The target was Enhancer of rudimentary homolog from Galdieria.

Target sequence: MGFSPVLVLVQWNRNKSSKTFYEYPSLEEALQGLCSWYENQLRQVQPHLVRIRYEANDLLHFLQQLTQLECLLYDSREGKYIPYGKEWIKQRMLGFLTRKANMK

Starting nanobody, numbered sequentially: DVQLVESGGGLVQPGGSLRLSCAASESLSSISILAWYRQGPGEQRELVAVILASGNAGYADSVKGRFTISRDNAKNMVYLLMSNLRPEDTAVYYCNRLNDRPWGQGTQVTVSS

Predicted complex (target, then binder):
Amino acid sequence: MGFSPVLVLVQWNRNKSSKTFYEYPSLEEALQGLCSWYENQLRQVQPHLVRIRYEANDLLHFLQQLTQLECLLYDSREGKYIPYGKEWIKQRMLGFLTRKANMK
Amino acid sequence: DVQLVESGGGLVQPGGSLRLSCAASESLSSISILAWYRQGPGEQRELVAVILASGNAGYADSVKGRFTISRDNAKNMVYLLMSNLRPEDTAVYYCNRLNDRPWGQGTQVTVSS
Repeated sequence: MGFSPVLVLVQWNRNKSSKTFYEYPSLEEALQGLCSWYENQLRQVQPHLVRIRYEANDLLHFLQQLTQLECLLYDSREGKYIPYGKEWIKQRMLGFLTRKANMK
Repeated sequence: DVQLVESGGGLVQPGGSLRLSCAASESLSSISILAWYRQGPGEQRELVAVILASGNAGYADSVKGRFTISRDNAKNMVYLLMSNLRPEDTAVYYCNRLNDRPWGQGTQVTVSS
């Protein structure tokens, strides 16, 4: 059993069967995972696009509209996971996307 | 230290249902995140369901839509309602704080015709 310092709990639509979690080895990988999920949604709507492009605000809006979104980060000092909600995640996502844009 | 003791396992036919219970030795209200794990024969233990104090929950893809985790802080109980059971759900099920140790004895669920 591997240890996952980050879990993301998400409900993708109003159907309770869409409640799931994803495990990540870091916050950065979790943020990238959310980007990949959003890109997959865009591909489903626009199946003929070769490359998916979007603005940061589009992704942040998508995250805000989710029924459930929580990020659980393990805090080694407390010995437990600390849950963080949508506003926290959006702030970290904006920083993540900004860093990626500056690297280009 | 809160002890968590699992129960409610048994033998069930495919398509059947079971409700697993997890009794806490102390107040669950001090535990913000609770989880069910399972370990099948020869397999690694895997996370099945997680529930926050808020009631928000998440499920592994293999069980979502079929399993429901719930908590009753007044009774110091955590539950896992399993429906439409399949042979691949056969495992020892463990209740614990998320990634906490040590593990309890677990409760065996066997899905077989």

All structures and binding outcomes here came from computational prediction, and none was measured in an assay.

## Candidate 1: CDR2 and CDR3

The mutations p.Ala57Thr/p.Gly58Ile/p.Leu98Ile weakened predicted affinity relative to the starting design, which remained the template. In that nanobody, Ala57 hydrogen-bonded through its backbone to target Gln68, Gly58 grazed target Leu9, Thr20 and Phe21, and Leu98 rested on target Tyr81. The candidate had no reliable binding pose, and no single mutation could be blamed.

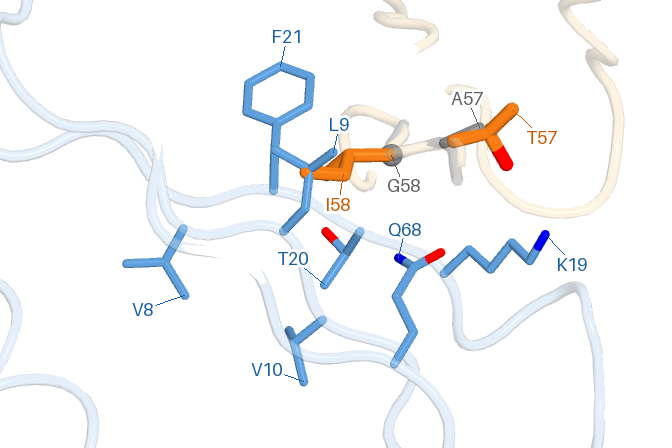
Mutations p.Gly58Ile/p.Ala57Thr, overlaid on the template's pose near target Leu9, Phe21 and Gln68, with old side chains gray, new ones orange and target residues blue. Each close-up shows one of several predicted models, with close polar atoms joined by dashes; the discussion ignores those that don't recur across predictions.

## Candidate 2: three CDR2 neighbors

For p.Asn56Ala/p.Ala57Asn/p.Gly58Leu, predicted affinity declined. The binder's Asn56 had touched target Gln68 and hydrogen-bonded to target Glu70, a bond that an alanine side chain cannot make. That loss or crowding at position 58 might have contributed, but the pose was too uncertain to tell.

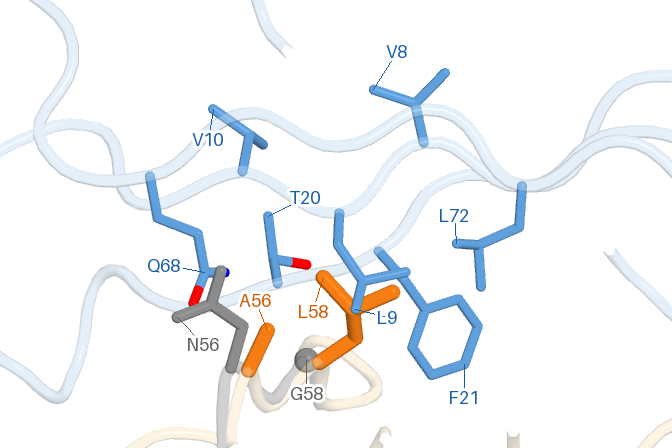
Mutations p.Gly58Leu/p.Asn56Ala, overlaid on the template's pose near target Leu9, Phe21 and Gln68.

## Candidate 3: positions 52, 58 and 98

When p.Leu52His/p.Gly58Lys/p.Leu98Tyr was evaluated, the prediction was unfavorable. The binder's Leu52 had lain against target Leu9, Glu70 and Leu72, a largely hydrophobic patch that might suit histidine poorly. No dependable pose emerged, and the mutations' effects could not be separated.

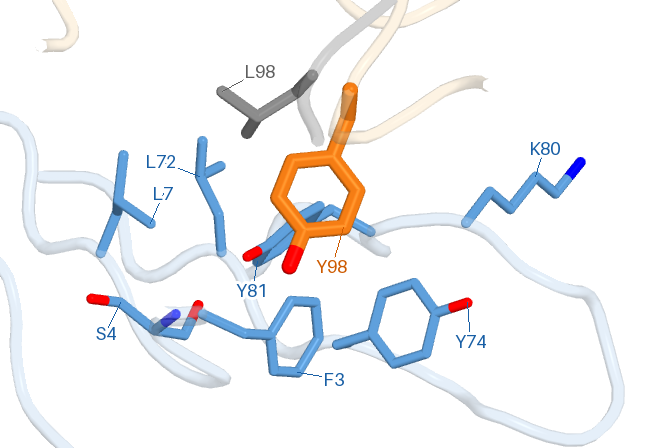
Mutation p.Leu98Tyr, overlaid on the template's pose near target Phe3, Leu7 and Tyr81.

## Candidate 4: position 57

The mutation p.Ala57Leu left the nanobody about as good a predicted binder, and the template stayed. Leucine kept the backbone hydrogen bond to target Gln68 and reached target Lys19. However, the binder's Tyr59 stopped packing against that lysine and its Leu52 left target Leu9, so gains and losses apparently canceled.

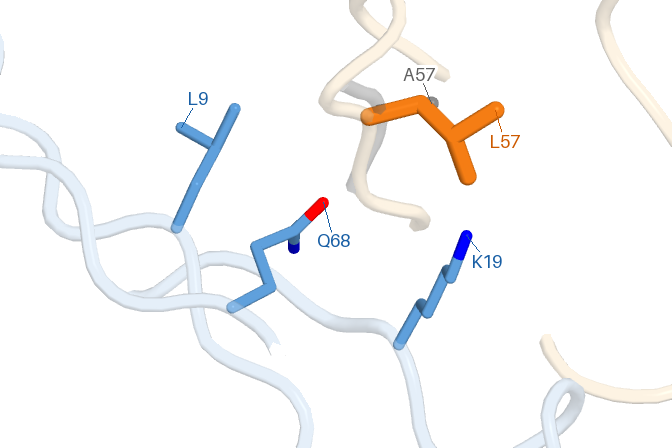
Mutation p.Ala57Leu with target Leu9, Lys19 and Gln68.

## Candidate 5: all three CDRs

Placed in the template, p.Ser32Ala/p.Ala57Ser/p.Leu98Phe shifted predicted binding favorably and was carried forward. Where Leu98 had met only target Tyr81, the broader phenylalanine ring also covered target Ser4, Leu7 and Glu23. Ala32 brushed target Tyr81, and Ser57 retained the backbone bond to target Gln68.

Elsewhere, the binder's Ile33 reached target Leu7, its Val50 met target Phe21, and its Ser54 hydrogen-bonded to target Glu70. Hydrogen bonds from binder Tyr59 to target Phe21 and from binder Asp61 to target Thr20 disappeared. Wider packing plausibly helped, but the credit belonged to the mutations jointly.

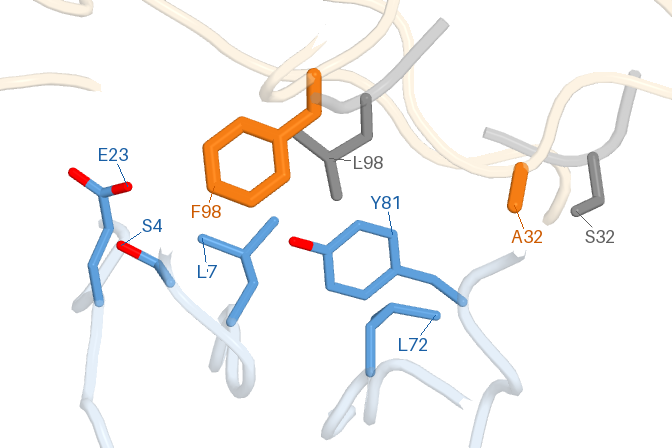
Mutations p.Leu98Phe/p.Ser32Ala with target Ser4, Leu7, Glu23 and Tyr81.

## Candidate 6: position 99

The mutation p.Asn99His weakened predicted affinity and was dropped. In CDR3, Asn99 had leaned on target Phe3 and hydrogen-bonded to target Tyr81. The bulkier ring may have fitted poorly there, although no trustworthy pose was available to show it.

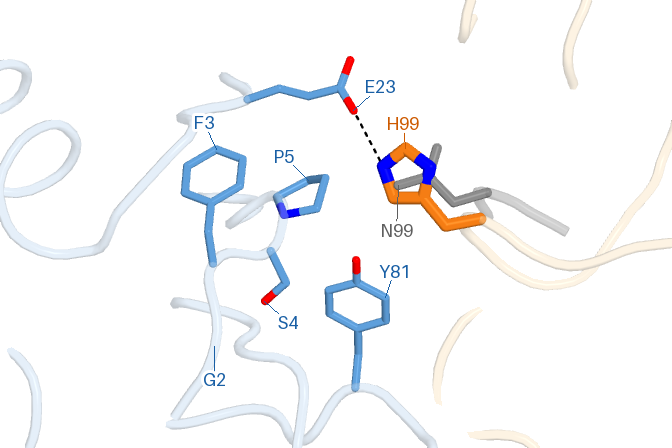
Mutation p.Asn99His with target Phe3, Ser4 and Tyr81.

## Candidate 7: position 57 again

For p.Ser57Ala, predicted affinity declined and the pose became uncertain, so serine stayed. The contacts did not explain this: the bond to target Gln68 used the binder's backbone, and alanine had made it in the starting design.

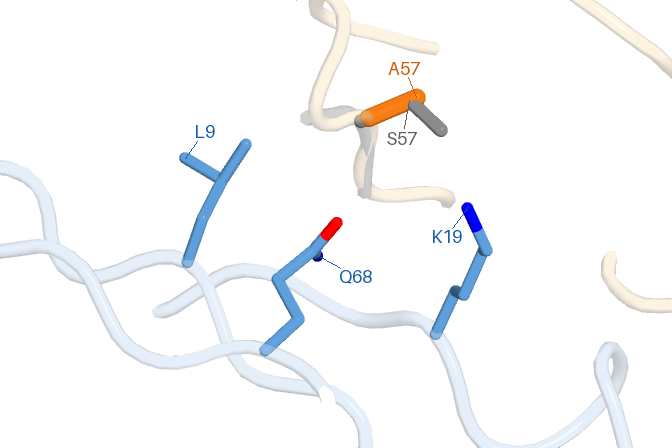
Mutation p.Ser57Ala with target Leu9, Lys19 and Gln68.

## Candidate 8: position 52

When p.Leu52Val was evaluated, the prediction was strongly favorable, and it became the template. Valine kept leucine's contacts with target Leu9 and Leu72 but no longer pressed on target Glu70. The shorter side chain may have filled the hydrophobic patch without crowding that carboxylate, which the binder's Ser54 and Asn56 hydrogen-bonded.

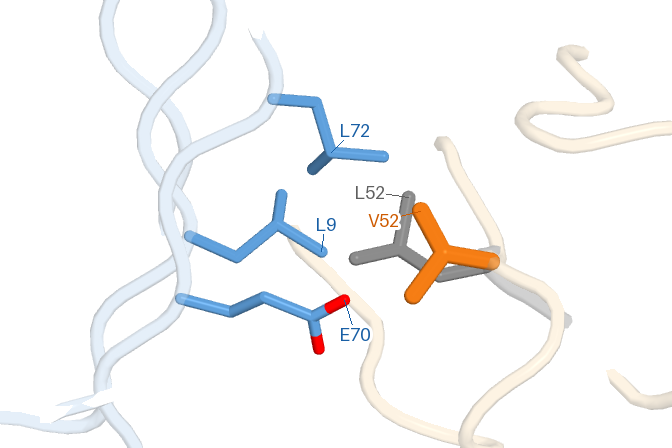
Mutation p.Leu52Val with target Leu9, Glu70 and Leu72.

## Candidate 9: position 100

The mutation p.Asp100Lys made the nanobody a stronger predicted binder and was kept. Aspartate had no stable target contact, and lysine only skimmed target Gly79. The neighboring binder Asn99 moved, giving up target Phe3, Ser4 and Tyr81 to lie against target Met1 and hydrogen-bond to the backbone of target Gly2. The benefit therefore seemed indirect, perhaps arising from that rearrangement or the reversed charge.

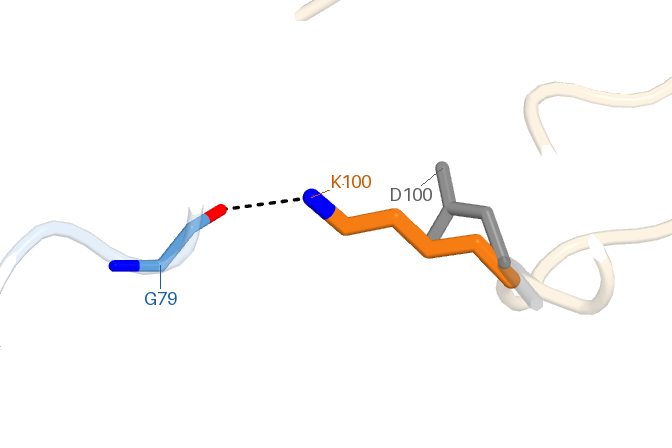
Mutation p.Asp100Lys with target Gly79.

## Candidate 10: position 100 again

Placed in the template, p.Lys100Arg left predicted binding about where it was, and lysine stayed. Arginine made the same glancing contact with target Gly79, suggesting that either long, positive side chain suited this peripheral position.

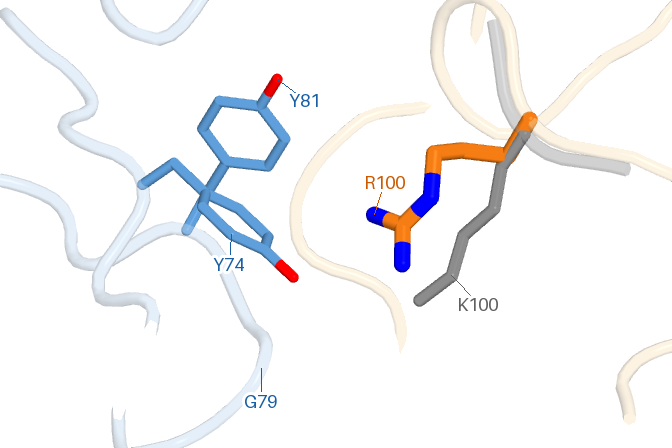
Mutation p.Lys100Arg with target Tyr74, Gly79 and Tyr81.

## Candidate 11: position 33

The mutation p.Ile33Trp sharply weakened predicted affinity and was rejected. In CDR1, isoleucine had nestled among target Leu7, Leu72 and Tyr81, whereas tryptophan lost Leu7. The binder's Phe98 traded target Ser4 and Glu23 for Phe3, and its Asn99 stopped packing against target Met1. The large indole probably disturbed the neighboring CDR3.

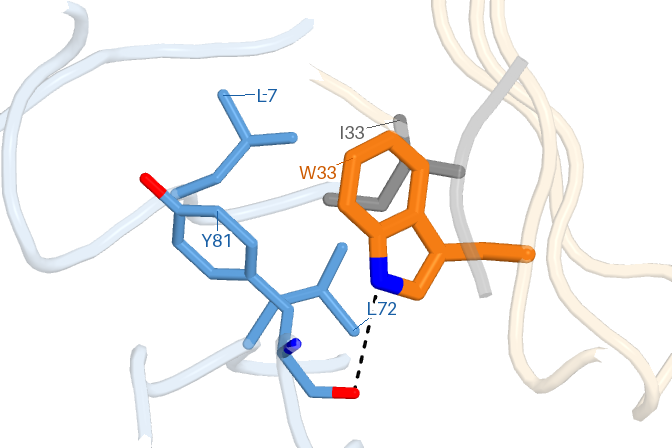
Mutation p.Ile33Trp with target Leu7, Leu72 and Tyr81.

## Candidate 12: both ends of CDR2

For p.Val50Gly/p.Gly58Ser/p.Tyr59His, predicted affinity declined steeply, and the template stayed. Gly50 retained little of valine's contact with target Phe21. Tyr59 had lain along target Lys19 and hydrogen-bonded through its backbone to target Lys19 and Thr20, but His59 held no steady contact.

Ser58 gained a bond to the backbone of target Lys19 and packed against that residue and Phe21. However, the pose shifted, separating binder Ile33 from target Leu72 and binder Ala60 from target Phe21. The new contacts apparently could not offset the combined losses.

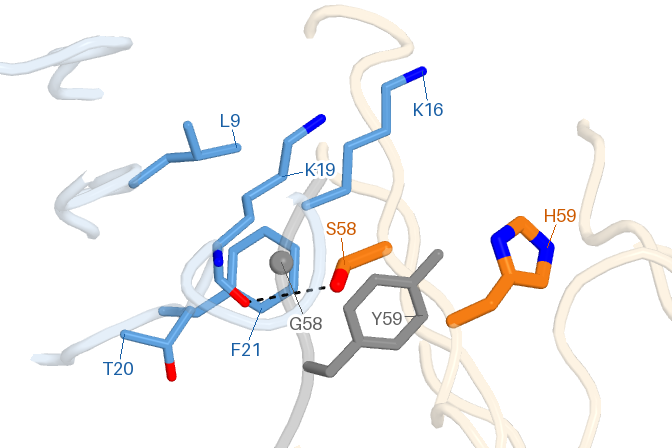
Mutations p.Gly58Ser/p.Tyr59His with target Lys19, Thr20 and Phe21.

## Candidate 13: position 98

When p.Phe98Arg was evaluated, the prediction was unfavorable, so phenylalanine stayed. Arginine formed a salt bridge with target Glu23 and a hydrogen bond to target Tyr81, but lost the ring's contact with target Ser4. The binder's Ile33 also left target Leu7, and its Asn99 released target Met1 and Gly2. Aromatic packing seemed worth more here than a charge pair.

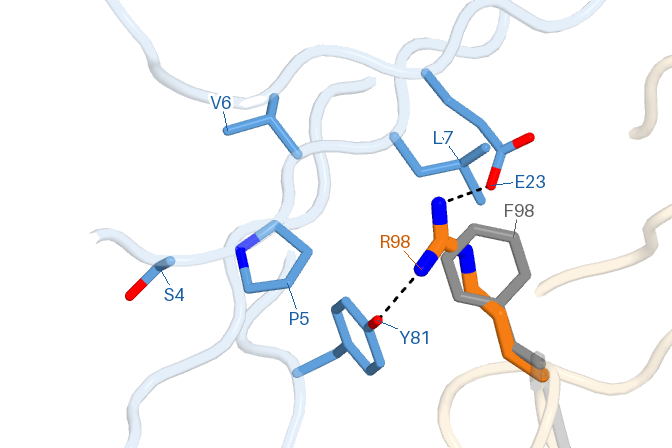
Mutation p.Phe98Arg with target Ser4, Leu7, Glu23 and Tyr81.

## Candidate 14: positions 52, 56 and 58

The mutations p.Val52Pro/p.Asn56Asp/p.Gly58Ser left a much weaker predicted binder with no credible pose, and were discarded. Proline might have distorted CDR2 where valine had met target Leu9 and Leu72. Aspartate might have repelled target Glu70, the former partner of Asn56. Neither effect was isolated from the other or from Ser58.

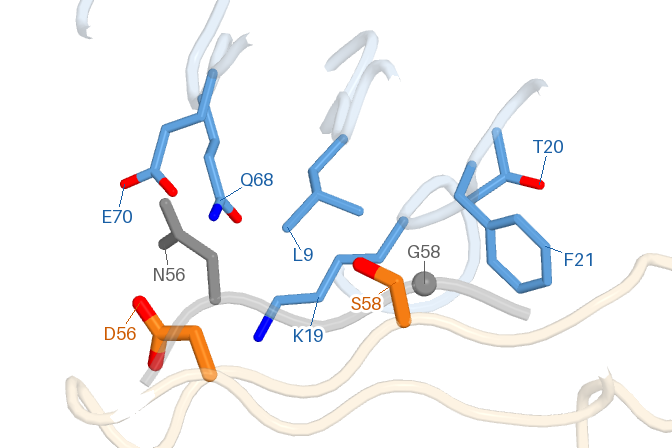
Mutations p.Asn56Asp/p.Gly58Ser with target Phe21, Gln68 and Glu70.

## Candidate 15: position 54

Placed in the template, p.Ser54Ile shifted predicted binding very unfavorably and was not kept. The binder's serine had hydrogen-bonded to target Glu70. Isoleucine offered hydrophobic bulk and no hydroxyl, a likely reason why no reliable pose remained.

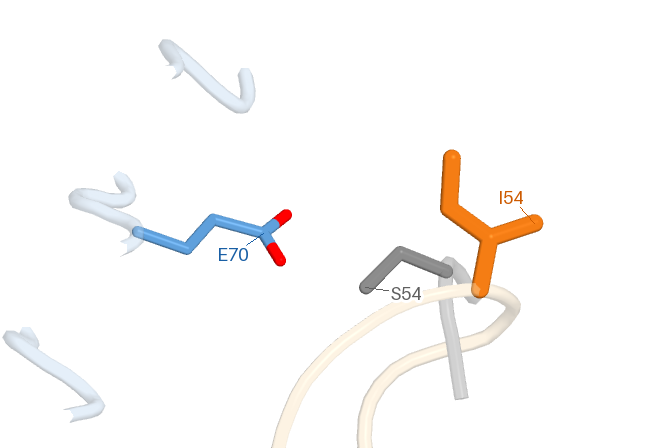
Mutation p.Ser54Ile, overlaid on the template's pose beside target Glu70.

## Candidate 16: positions 52, 54 and 56

The mutations p.Val52Ala/p.Ser54Arg/p.Asn56Pro greatly weakened predicted affinity and were rejected. They shortened the side chain facing target Leu9 and Leu72 and replaced both hydrogen-bond partners of target Glu70. Arginine could in principle have paired with that glutamate, but the pose was unresolved and the individual effects unknown.

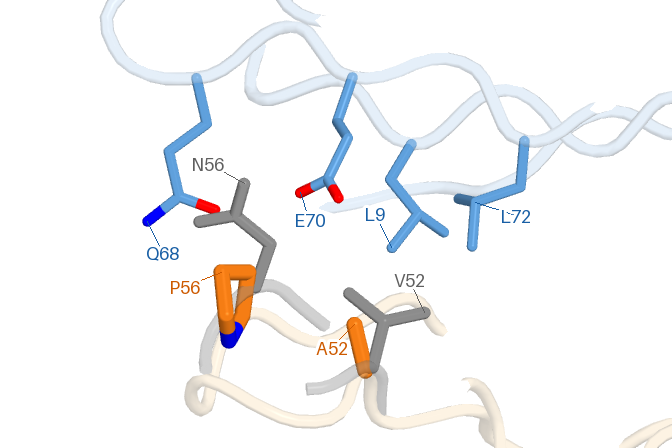
Mutations p.Asn56Pro/p.Val52Ala, overlaid on the template's pose near target Leu9, Gln68, Glu70 and Leu72.

## Candidate 17: position 58

For p.Gly58Asp, predicted affinity fell sharply and no convincing pose remained, so glycine stayed. It had sat lightly against target Leu9, Lys19, Thr20 and Phe21. Every candidate that replaced it fared worse, suggesting little room for a side chain or a need for glycine's flexibility, although only aspartate was tested alone.

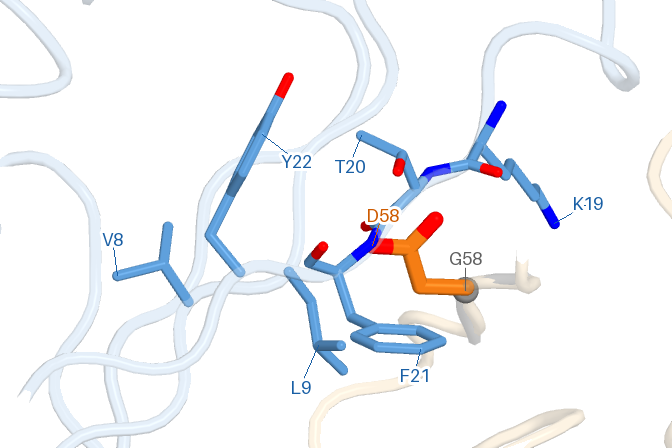
Mutation p.Gly58Asp, overlaid on the template's pose near target Leu9, Lys19, Thr20 and Phe21.

## The final design

Candidate 9 was the best overall, carrying p.Ser32Ala/p.Leu52Val/p.Ala57Ser/p.Leu98Phe/p.Asp100Lys. It was predicted to bind far better than the starting nanobody, with a confidently modelled interface.

Final sequence: DVQLVESGGGLVQPGGSLRLSCAASESLSSIAILAWYRQGPGEQRELVAVIVASGNSGYADSVKGRFTISRDNAKNMVYLLMSNLRPEDTAVYYCNRFNKRPWGQGTQVTVSS

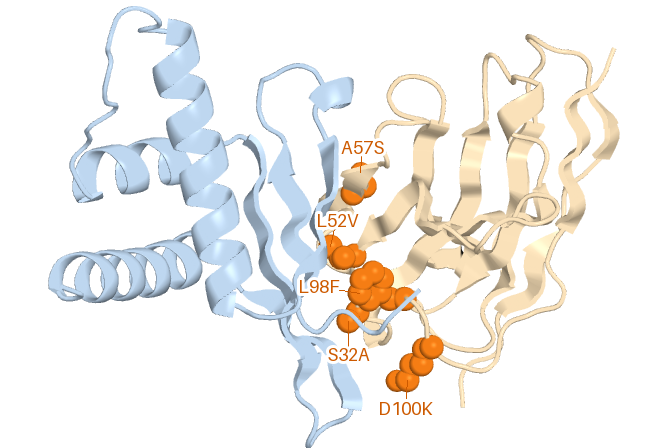
The final complex, with the target pale blue, the binder pale orange and side chains that differ from the start as orange spheres.

## What the target wanted

The predictions favored closely fitted hydrophobic side chains over the target's strands. On the binder, these were Ile33 against target Leu7, Leu72 and Tyr81, compact Val52 against target Leu9 and Leu72, and aromatic Phe98 across target Ser4, Leu7, Glu23 and Tyr81. Binder Leu47, Val50 and Ala60 covered target Phe21.

Around that core, they favored small, uncharged polar residues: binder Ser54 and Asn56 for target Glu70, and binder Asn99 for target Met1 and Gly2. They also favored serine over alanine at binder position 57, glycine at 58, and lysine or arginine at 100. Binder Tyr59 anchored target Lys19 and Thr20, while the framework contributed Lys64 against target Thr20 and Tyr37, Arg45 and Trp103 around target Met1.

The predictions argued against tryptophan at binder position 33, hydrophobic bulk at 54, aspartate and probably other side chains at 58, arginine at 98 and histidine at 99. New contacts, even a salt bridge, did not improve predicted binding when they came with disruption of the core packing.